# Designing a minibinder for a basic patch on Mini-ribonuclease 3

How do you grip a surface crowded with arginine and lysine? These side chains are flexible and well solvated at their charged tips, but they also have hydrocarbon stems, so a binder has both charge and nonpolar surface to deal with. This site on Mini-ribonuclease 3 from Eubacteriales mixes them with aromatic rings, leucines, a glutamate and a proline, spread over helices and loops that include the C-terminal tail.

Target sequence: MAQSVSETTDIAARLTRVYAPEEARRLNPLTLAYIGDAVYSDYIRRYLIARGLQNVNHLTRLAARYVRASAQAAAIRQLLPMLTEPEQDLVRRGRNTKSIPPKHADKMDYRYATGLEALFGYLNLTGDTARERELMGRAIRATEAVWKKPS

Starting minibinder, 90 residues: DFGPDPLSPEYLRRMRALKRRLKREYRELYELREAGAPEAFAAERRDFLREHRELRRGFAAYIEAKNGEVTEEDEENEEFFDNVLIFFDD

Modelled complex:
Amino acid sequence: MAQSVSETTDIAARLTRVYAPEEARRLNPLTLAYIGDAVYSDYIRRYLIARGLQNVNHLTRLAARYVRASAQAAAIRQLLPMLTEPEQDLVRRGRNTKSIPPKHADKMDYRYATGLEALFGYLNLTGDTARERELMGRAIRATEAVWKKPS
Amino acid sequence: DFGPDPLSPEYLRRMRALKRRLKREYRELYELREAGAPEAFAAERRDFLREHRELRRGFAAYIEAKNGEVTEEDEENEEFFDNVLIFFDD
């Protein structure tokens, strides 16, 4: 009974852990991008559902368009001038990882996308929800502005 | 309506002609919104959306009949439809 309660408490504590900023900055940039990928995708899915899209095939295809490396790279390039120096450093560290891009992915786009994801991973793990939501909103706006322009 | 056979050259020709016209009209609507011209925008909006739905339905029938090989043009069409959706959801 006591061990069972203790194990449940340990899991709950790990699920809700808030990292100190310096602690999170010491994490591997790929670890930050790992969680940031999920964070960014979750925001996009919530956003599309809130717009009233209900067809799962449509949701999946459109969400993929927002989160693919080329779209994320374009978004982070627009965000860079409004990032703080510590945030720009996180993006730079994610960009500079020696990960292997997926086949057919533009190498520079993949690096920038990893930088964007590392930033969101950091904001999420440190619990900076206000900044996370602000930058996510700006990223969506930047992405959609590109798509809305007539060609 | 583009015709009874979605794979016929006439169907594709008509669909592409409507797409070209709608892309031009989309540019005009975009410019009207940027210029803050709500009355002119509203005047063009209803007909554009009706014809856009017609193009989407014709494209869906074409894709279904073609059965599966997705071309670059097909991807561009899907993206145009989504861009219009995003534009008017504002």
């Amino acid at each position: 009974m006591a061990q069972s309660v203790s194990e449940t408490t340990d899991i709950a504590a790990r699920l809700t852990r808030v990292y100190a900023p310096e602690e999170a900055r010491r994490l591997n940039p790929l670890t930050l991008a790992y969680i940031g990928d999920a964070v960014y995708s979750d925001y996009i899915r919530r956003y599309l559902i809130a717009r009233g899209l209900q067809n799962v095939n449509h949701l999946t295809r459109l969400a993929a368009r927002y989160v693919r490396a080329s779209a994320q790279a374009a978004a982070i390039r627009q965000l860079l001038p409004m990032l703080t120096e510590p945030e720009q450093d996180l993006v730079r560290r994610g960009r500079n990882t020696k990960s292997i891009p997926p086949k057919h992915a533009d190498k520079m786009d993949y690096r920038y996308a990893t930088g964007l994801e590392a930033l969101f991973g950091y904001l999420n793990l440190t619990g900076d929800t206000a900044r996370e939501r602000e930058l996510m909103g700006r990223a969506i706006r930047a992405t959609e502005a590109v798509w809305k322009k007539p060609s | 309506d583009f015709g009874p056979d979605p794979l016929s050259p006439e169907y594709l020709r008509r669909m592409r002609a409507l797409k070209r016209r709608l892309k031009r009209e989309y540019r005009e609507l975009y410019e009207l919104r940027e210029a803050g011209a709500p009355e002119a925008f509203a005047a063009e909006r209803r007909d554009f959306l009706r014809e856009h739905r017609e193009l989407r339905r014709g494209f869906a029938a074409y894709i279904e009949a073609k059965n599966g090989e997705v071309t670059e043009e097909d991807e561009e069409n899907e993206e145009f439809f989504d861009n219009v959706l995003i534009f008017f959801d504002d």

Every structure here, and every gain, loss or lack of change, is a computational estimate rather than a measurement.

In the starting model, binder helix 1 lays Y26, R27 and Y30 along the target's tail, K148 to S151. On binder helix 3, E78, E79, D82 and D89 pair with target arginines, while N83, I86 and F87 meet the region around the target's W147 and K148. Each trial edits the working design, meaning the best one so far.

## Trial 1: F87L

Predicted binding is far weaker with F87L, and the edit is dropped. F87, on binder helix 3, rests against the target's K148, whereas the leucine variant cannot be placed reliably on the target. Leucine is still hydrophobic, so the size or flat face of the ring probably matters for covering the lysine stem.

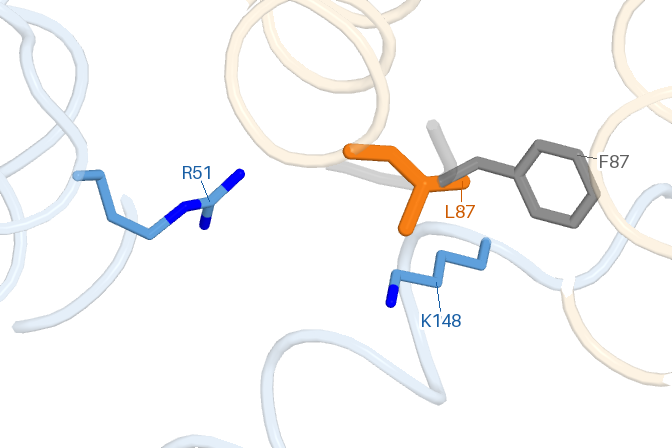
F87L near target R51 and K148, with the old side chain gray, the new one orange and target residues blue. Each close-up shows one of several predicted models, with close polar atoms joined by dashes; a bond that most other predictions lack is treated as absent in the text.

## Trial 2: Y62R

Y62R is predicted to be tolerated, with no gain, so the working design stays as it is. This position on binder helix 2 has no lasting contact with the target as either tyrosine or arginine, which may be why so large a chemical change goes unnoticed.

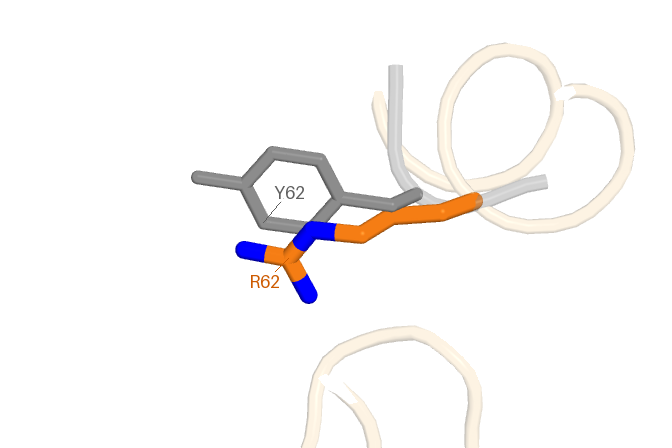
Y62R on the binder, with no target residue close enough to draw.

## Trial 3: F87Y

F87Y underperforms the working design in silico and is not kept. Tyrosine lies against the target's K148 just as phenylalanine does, so the contacts do not explain the loss. The added hydroxyl may be awkward to accommodate, although keeping a ring costs less than switching to leucine.

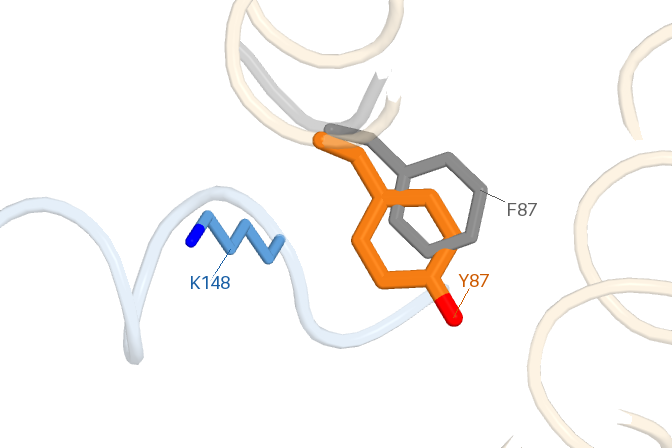
F87Y beside target K148.

## Trial 4: D90F

Computed binding holds roughly level with D90F, which is not adopted. The binder's last residue gives up a salt bridge to target K148 and instead leans on target L53. The new nonpolar contact plausibly offsets the lost charge pair, or neither contributes much at the chain end.

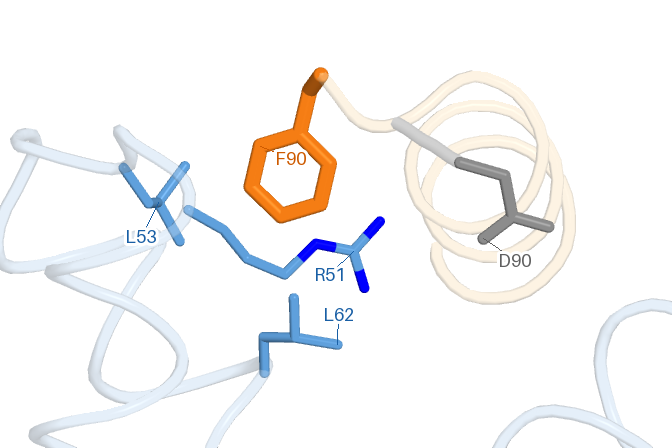
D90F with target R51, L53 and L62, the old binder superimposed on the new pose.

## Trial 5: Y30K

Y30K is predicted to be severely damaging and is discarded. On binder helix 1, Y30 spreads across the target's K148, K149 and P150, but with lysine there is no trustworthy model of the complex. The edit removes a broad ring and brings positive charge toward target lysines, and either could be responsible.

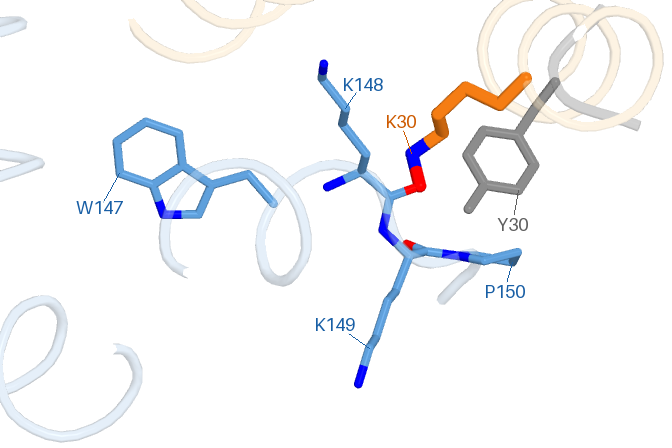
Y30K alongside target W147, K148, K149 and P150.

## Trial 6: I86Y

Computed binding goes down sharply with I86Y, so isoleucine stays. I86, on binder helix 3, nestles among the target's E144, W147 and K148. The tyrosine variant has no dependable bound arrangement, which suggests that a long, rigid ring fits poorly where a compact branched chain sits.

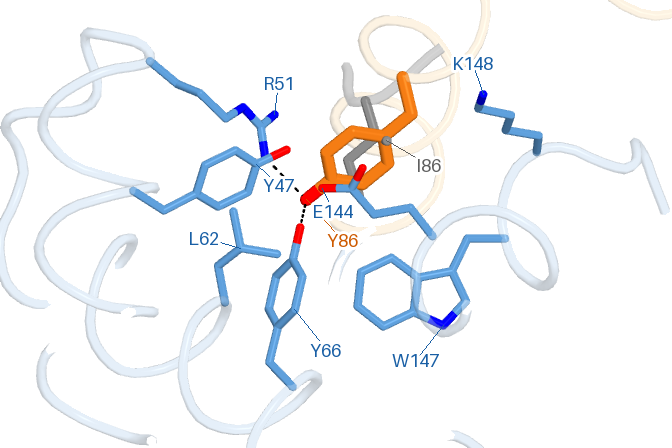
I86Y among target residues including Y66, E144, W147 and K148.

## Trial 7: D89Q

D89Q performs about as well as the working design in silico and does not replace it. Near the end of binder helix 3, aspartate forms a salt bridge with target R51. Glutamine lies against that arginine and hydrogen-bonds to the target's Y47, R51 and E144. A neutral polar network seems able to stand in for the charge pair, without bettering it.

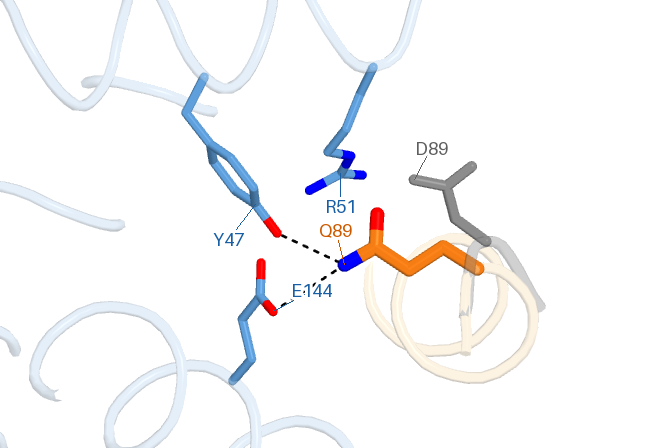
D89Q with target Y47, R51 and E144.

## Trial 8: I86R

I86R is predicted to destabilize the complex and is set aside. Arginine still touches the target's E144 and K148, but it loses W147 and presses against target R51, bringing like charges together. Binder V70 and E75 also gain contact with target R61. Those gains apparently cannot make up for the repulsion and the lost packing against tryptophan.

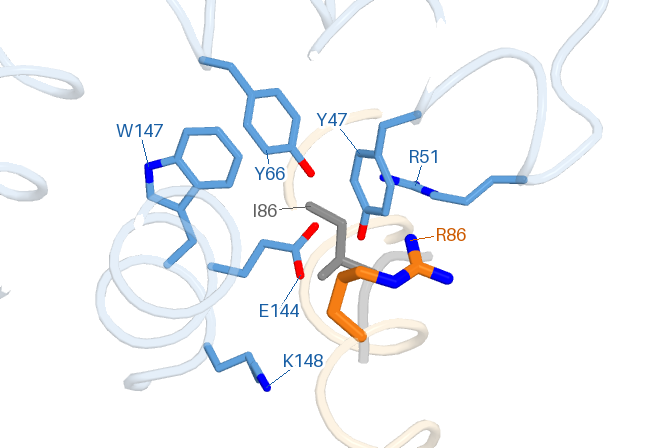
I86R among target residues including R51, E144, W147 and K148.

## Trial 9: Y30R

With Y30R, predicted binding is much weaker, and the working design keeps its tyrosine. The ring's contacts with target K148, K149 and P150 give way to an uncertain placement of the binder. Even arginine's flat guanidinium group is no substitute, though with both tested replacements being cationic, ring loss and charge repulsion cannot be separated.

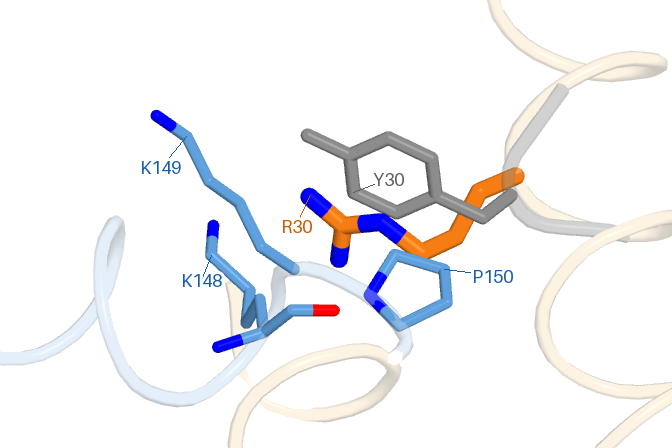
Y30R overlaid on the earlier design's pose, with target K148, K149 and P150.

## Trial 10: R27Y

R27Y underperforms by a wide margin in silico and is dropped. R27, on binder helix 1, runs along the target's P150 and hydrogen-bonds to the backbone of its terminal S151. The variant yields no reliable complex. Tyrosine can stack on proline in principle, so what it lacks may be arginine's reach, charge or hydrogen-bonding geometry.

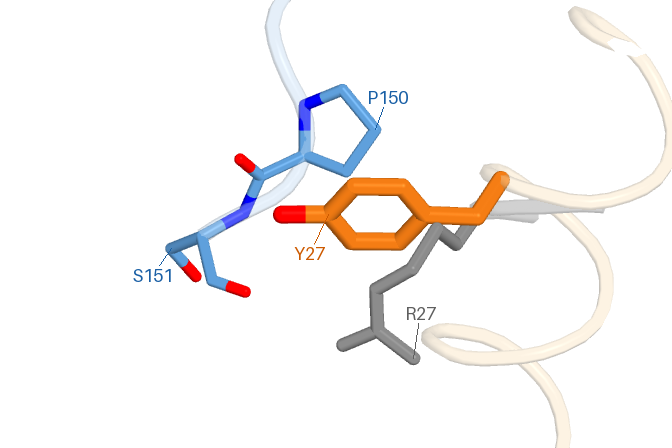
R27Y overlaid on the earlier design's pose, with target P150 and S151.

## Trial 11: A17R

Predicted binding is essentially unchanged by A17R, which is not carried forward. Neither residue engages the target steadily from this part of binder helix 1, and both suit a helix, consistent with a neutral result.

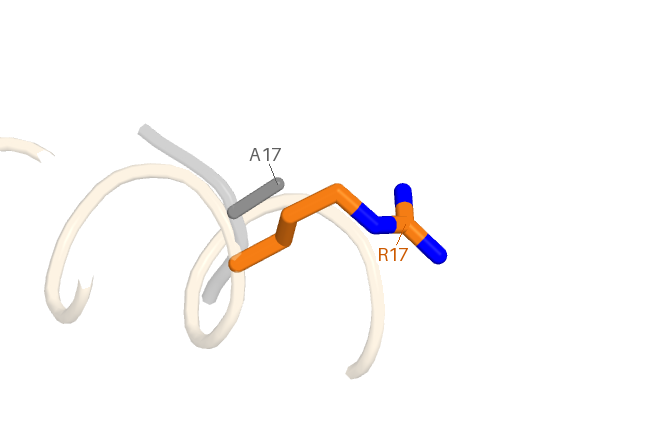
A17R on the binder, with no target residue within drawing distance.

## Trial 12: E79D

E79D is predicted to be advantageous and joins the working design. On binder helix 3, glutamate forms salt bridges with the target's R65 and R68. Aspartate keeps the bridge and packing with R65 but pairs with target R61 in place of R68. Since the charge is the same, the gain likely comes from geometry: a chain shorter by one methylene repositions the carboxylate and has less flexibility to lose on binding.

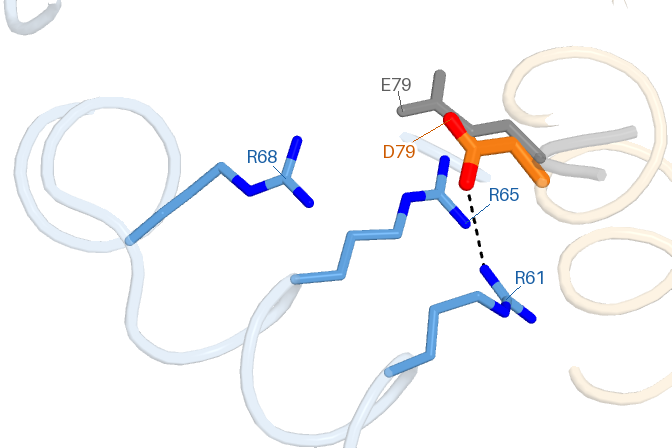
E79D with target R61, R65 and R68.

## Trial 13: R20E

R20E leaves computed binding about where it is, and the working design continues with E79D alone. Position 20 on binder helix 1 has no persistent target contact with either charge. Simply making the binder more negative appears to do little when the acid has no partner.

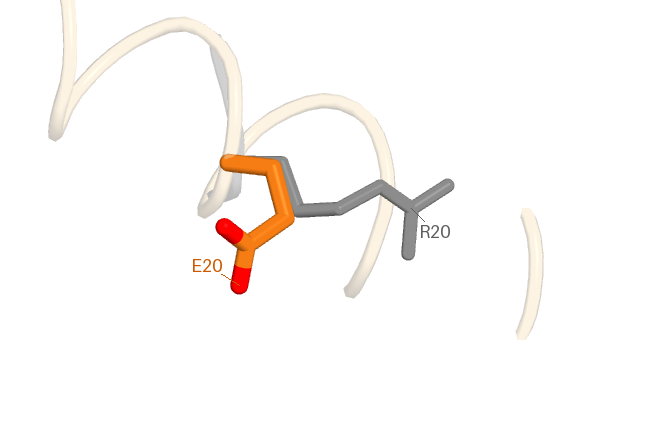
R20E on the binder, with no target residue near enough to show.

## Trial 14: I86A

I86A is predicted to destabilize the complex greatly and is rejected. Alanine retains contact with target K148 but no longer reaches E144 or W147, probably leaving a gap. Together with the tyrosine and arginine results, this suggests a position sensitive to both size and chemistry.

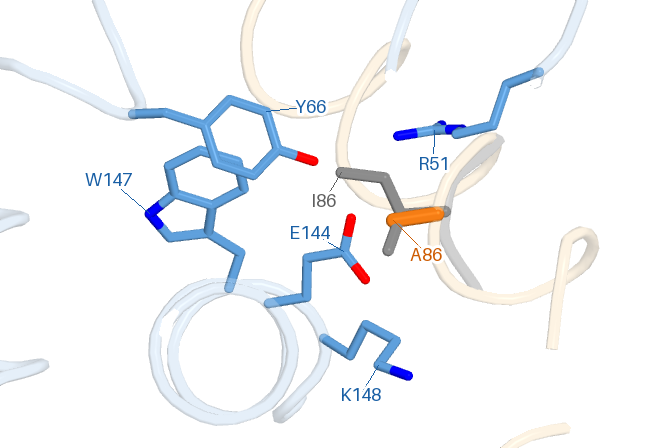
I86A with target R51, Y66, E144, W147 and K148.

## Trial 15: L85M

Computed binding goes up with L85M, which is carried forward alongside E79D. On binder helix 3, leucine only grazes the target's R51, while methionine brushes R51, L53 and L62. Its flexible, unbranched chain may adapt better to these target leucines, but such light contacts do not firmly explain the gain.

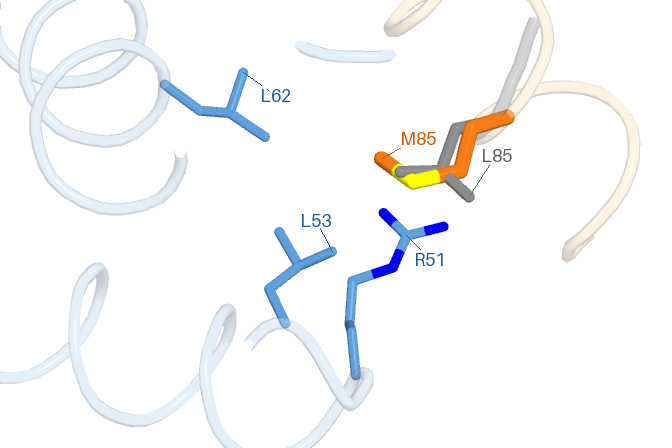
L85M near target R51, L53 and L62.

## Trial 16: V70L

V70L is predicted to be tolerated but brings no benefit, so valine remains. Neither side chain holds a contact with the target from this binder loop, so the extra carbon presumably has little to act on.

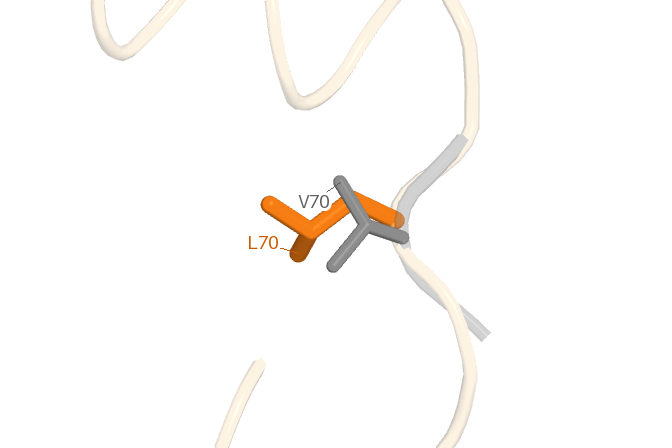
V70L on the binder, with no target residue close enough to appear.

## The final design: E79D and L85M

The best design overall carries E79D and L85M. It outperforms the starting design in silico, and its interface is predicted with confidence.

Final sequence: DFGPDPLSPEYLRRMRALKRRLKREYRELYELREAGAPEAFAAERRDFLREHRELRRGFAAYIEAKNGEVTEEDEENEDFFDNVMIFFDD

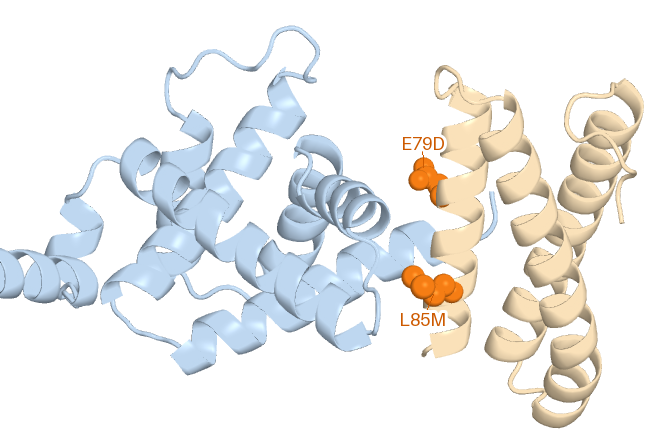
The whole final complex, with the target pale blue, the binder pale orange and the side chains from E79D and L85M as orange spheres.

## What this target wants from a binder

The predictions favor close packing around the target's C-terminal region. That means binder Y30 across target K148 to P150, F87 against target K148, and a medium-sized, branched hydrophobe, I86, beside target W147. Binder position 27 favors arginine, which reaches the tail's backbone. Binder Y26, D82 and N83 also contact the target in the model, but no edit tests them.

Facing the target's arginines, the predictions favor well-placed acids, particularly aspartate over glutamate at binder position 79. Methionine is preferred to leucine at position 85, on the edge of the interface. Binder positions 89 and 90 each accept an uncharged alternative, and the edits at 17, 20, 62 and 70 make little computed difference.

On the binder, the predictions argue against a cation at 30, tyrosine at 27, leucine or tyrosine at 87, and a tiny, bulky or positively charged side chain at 86.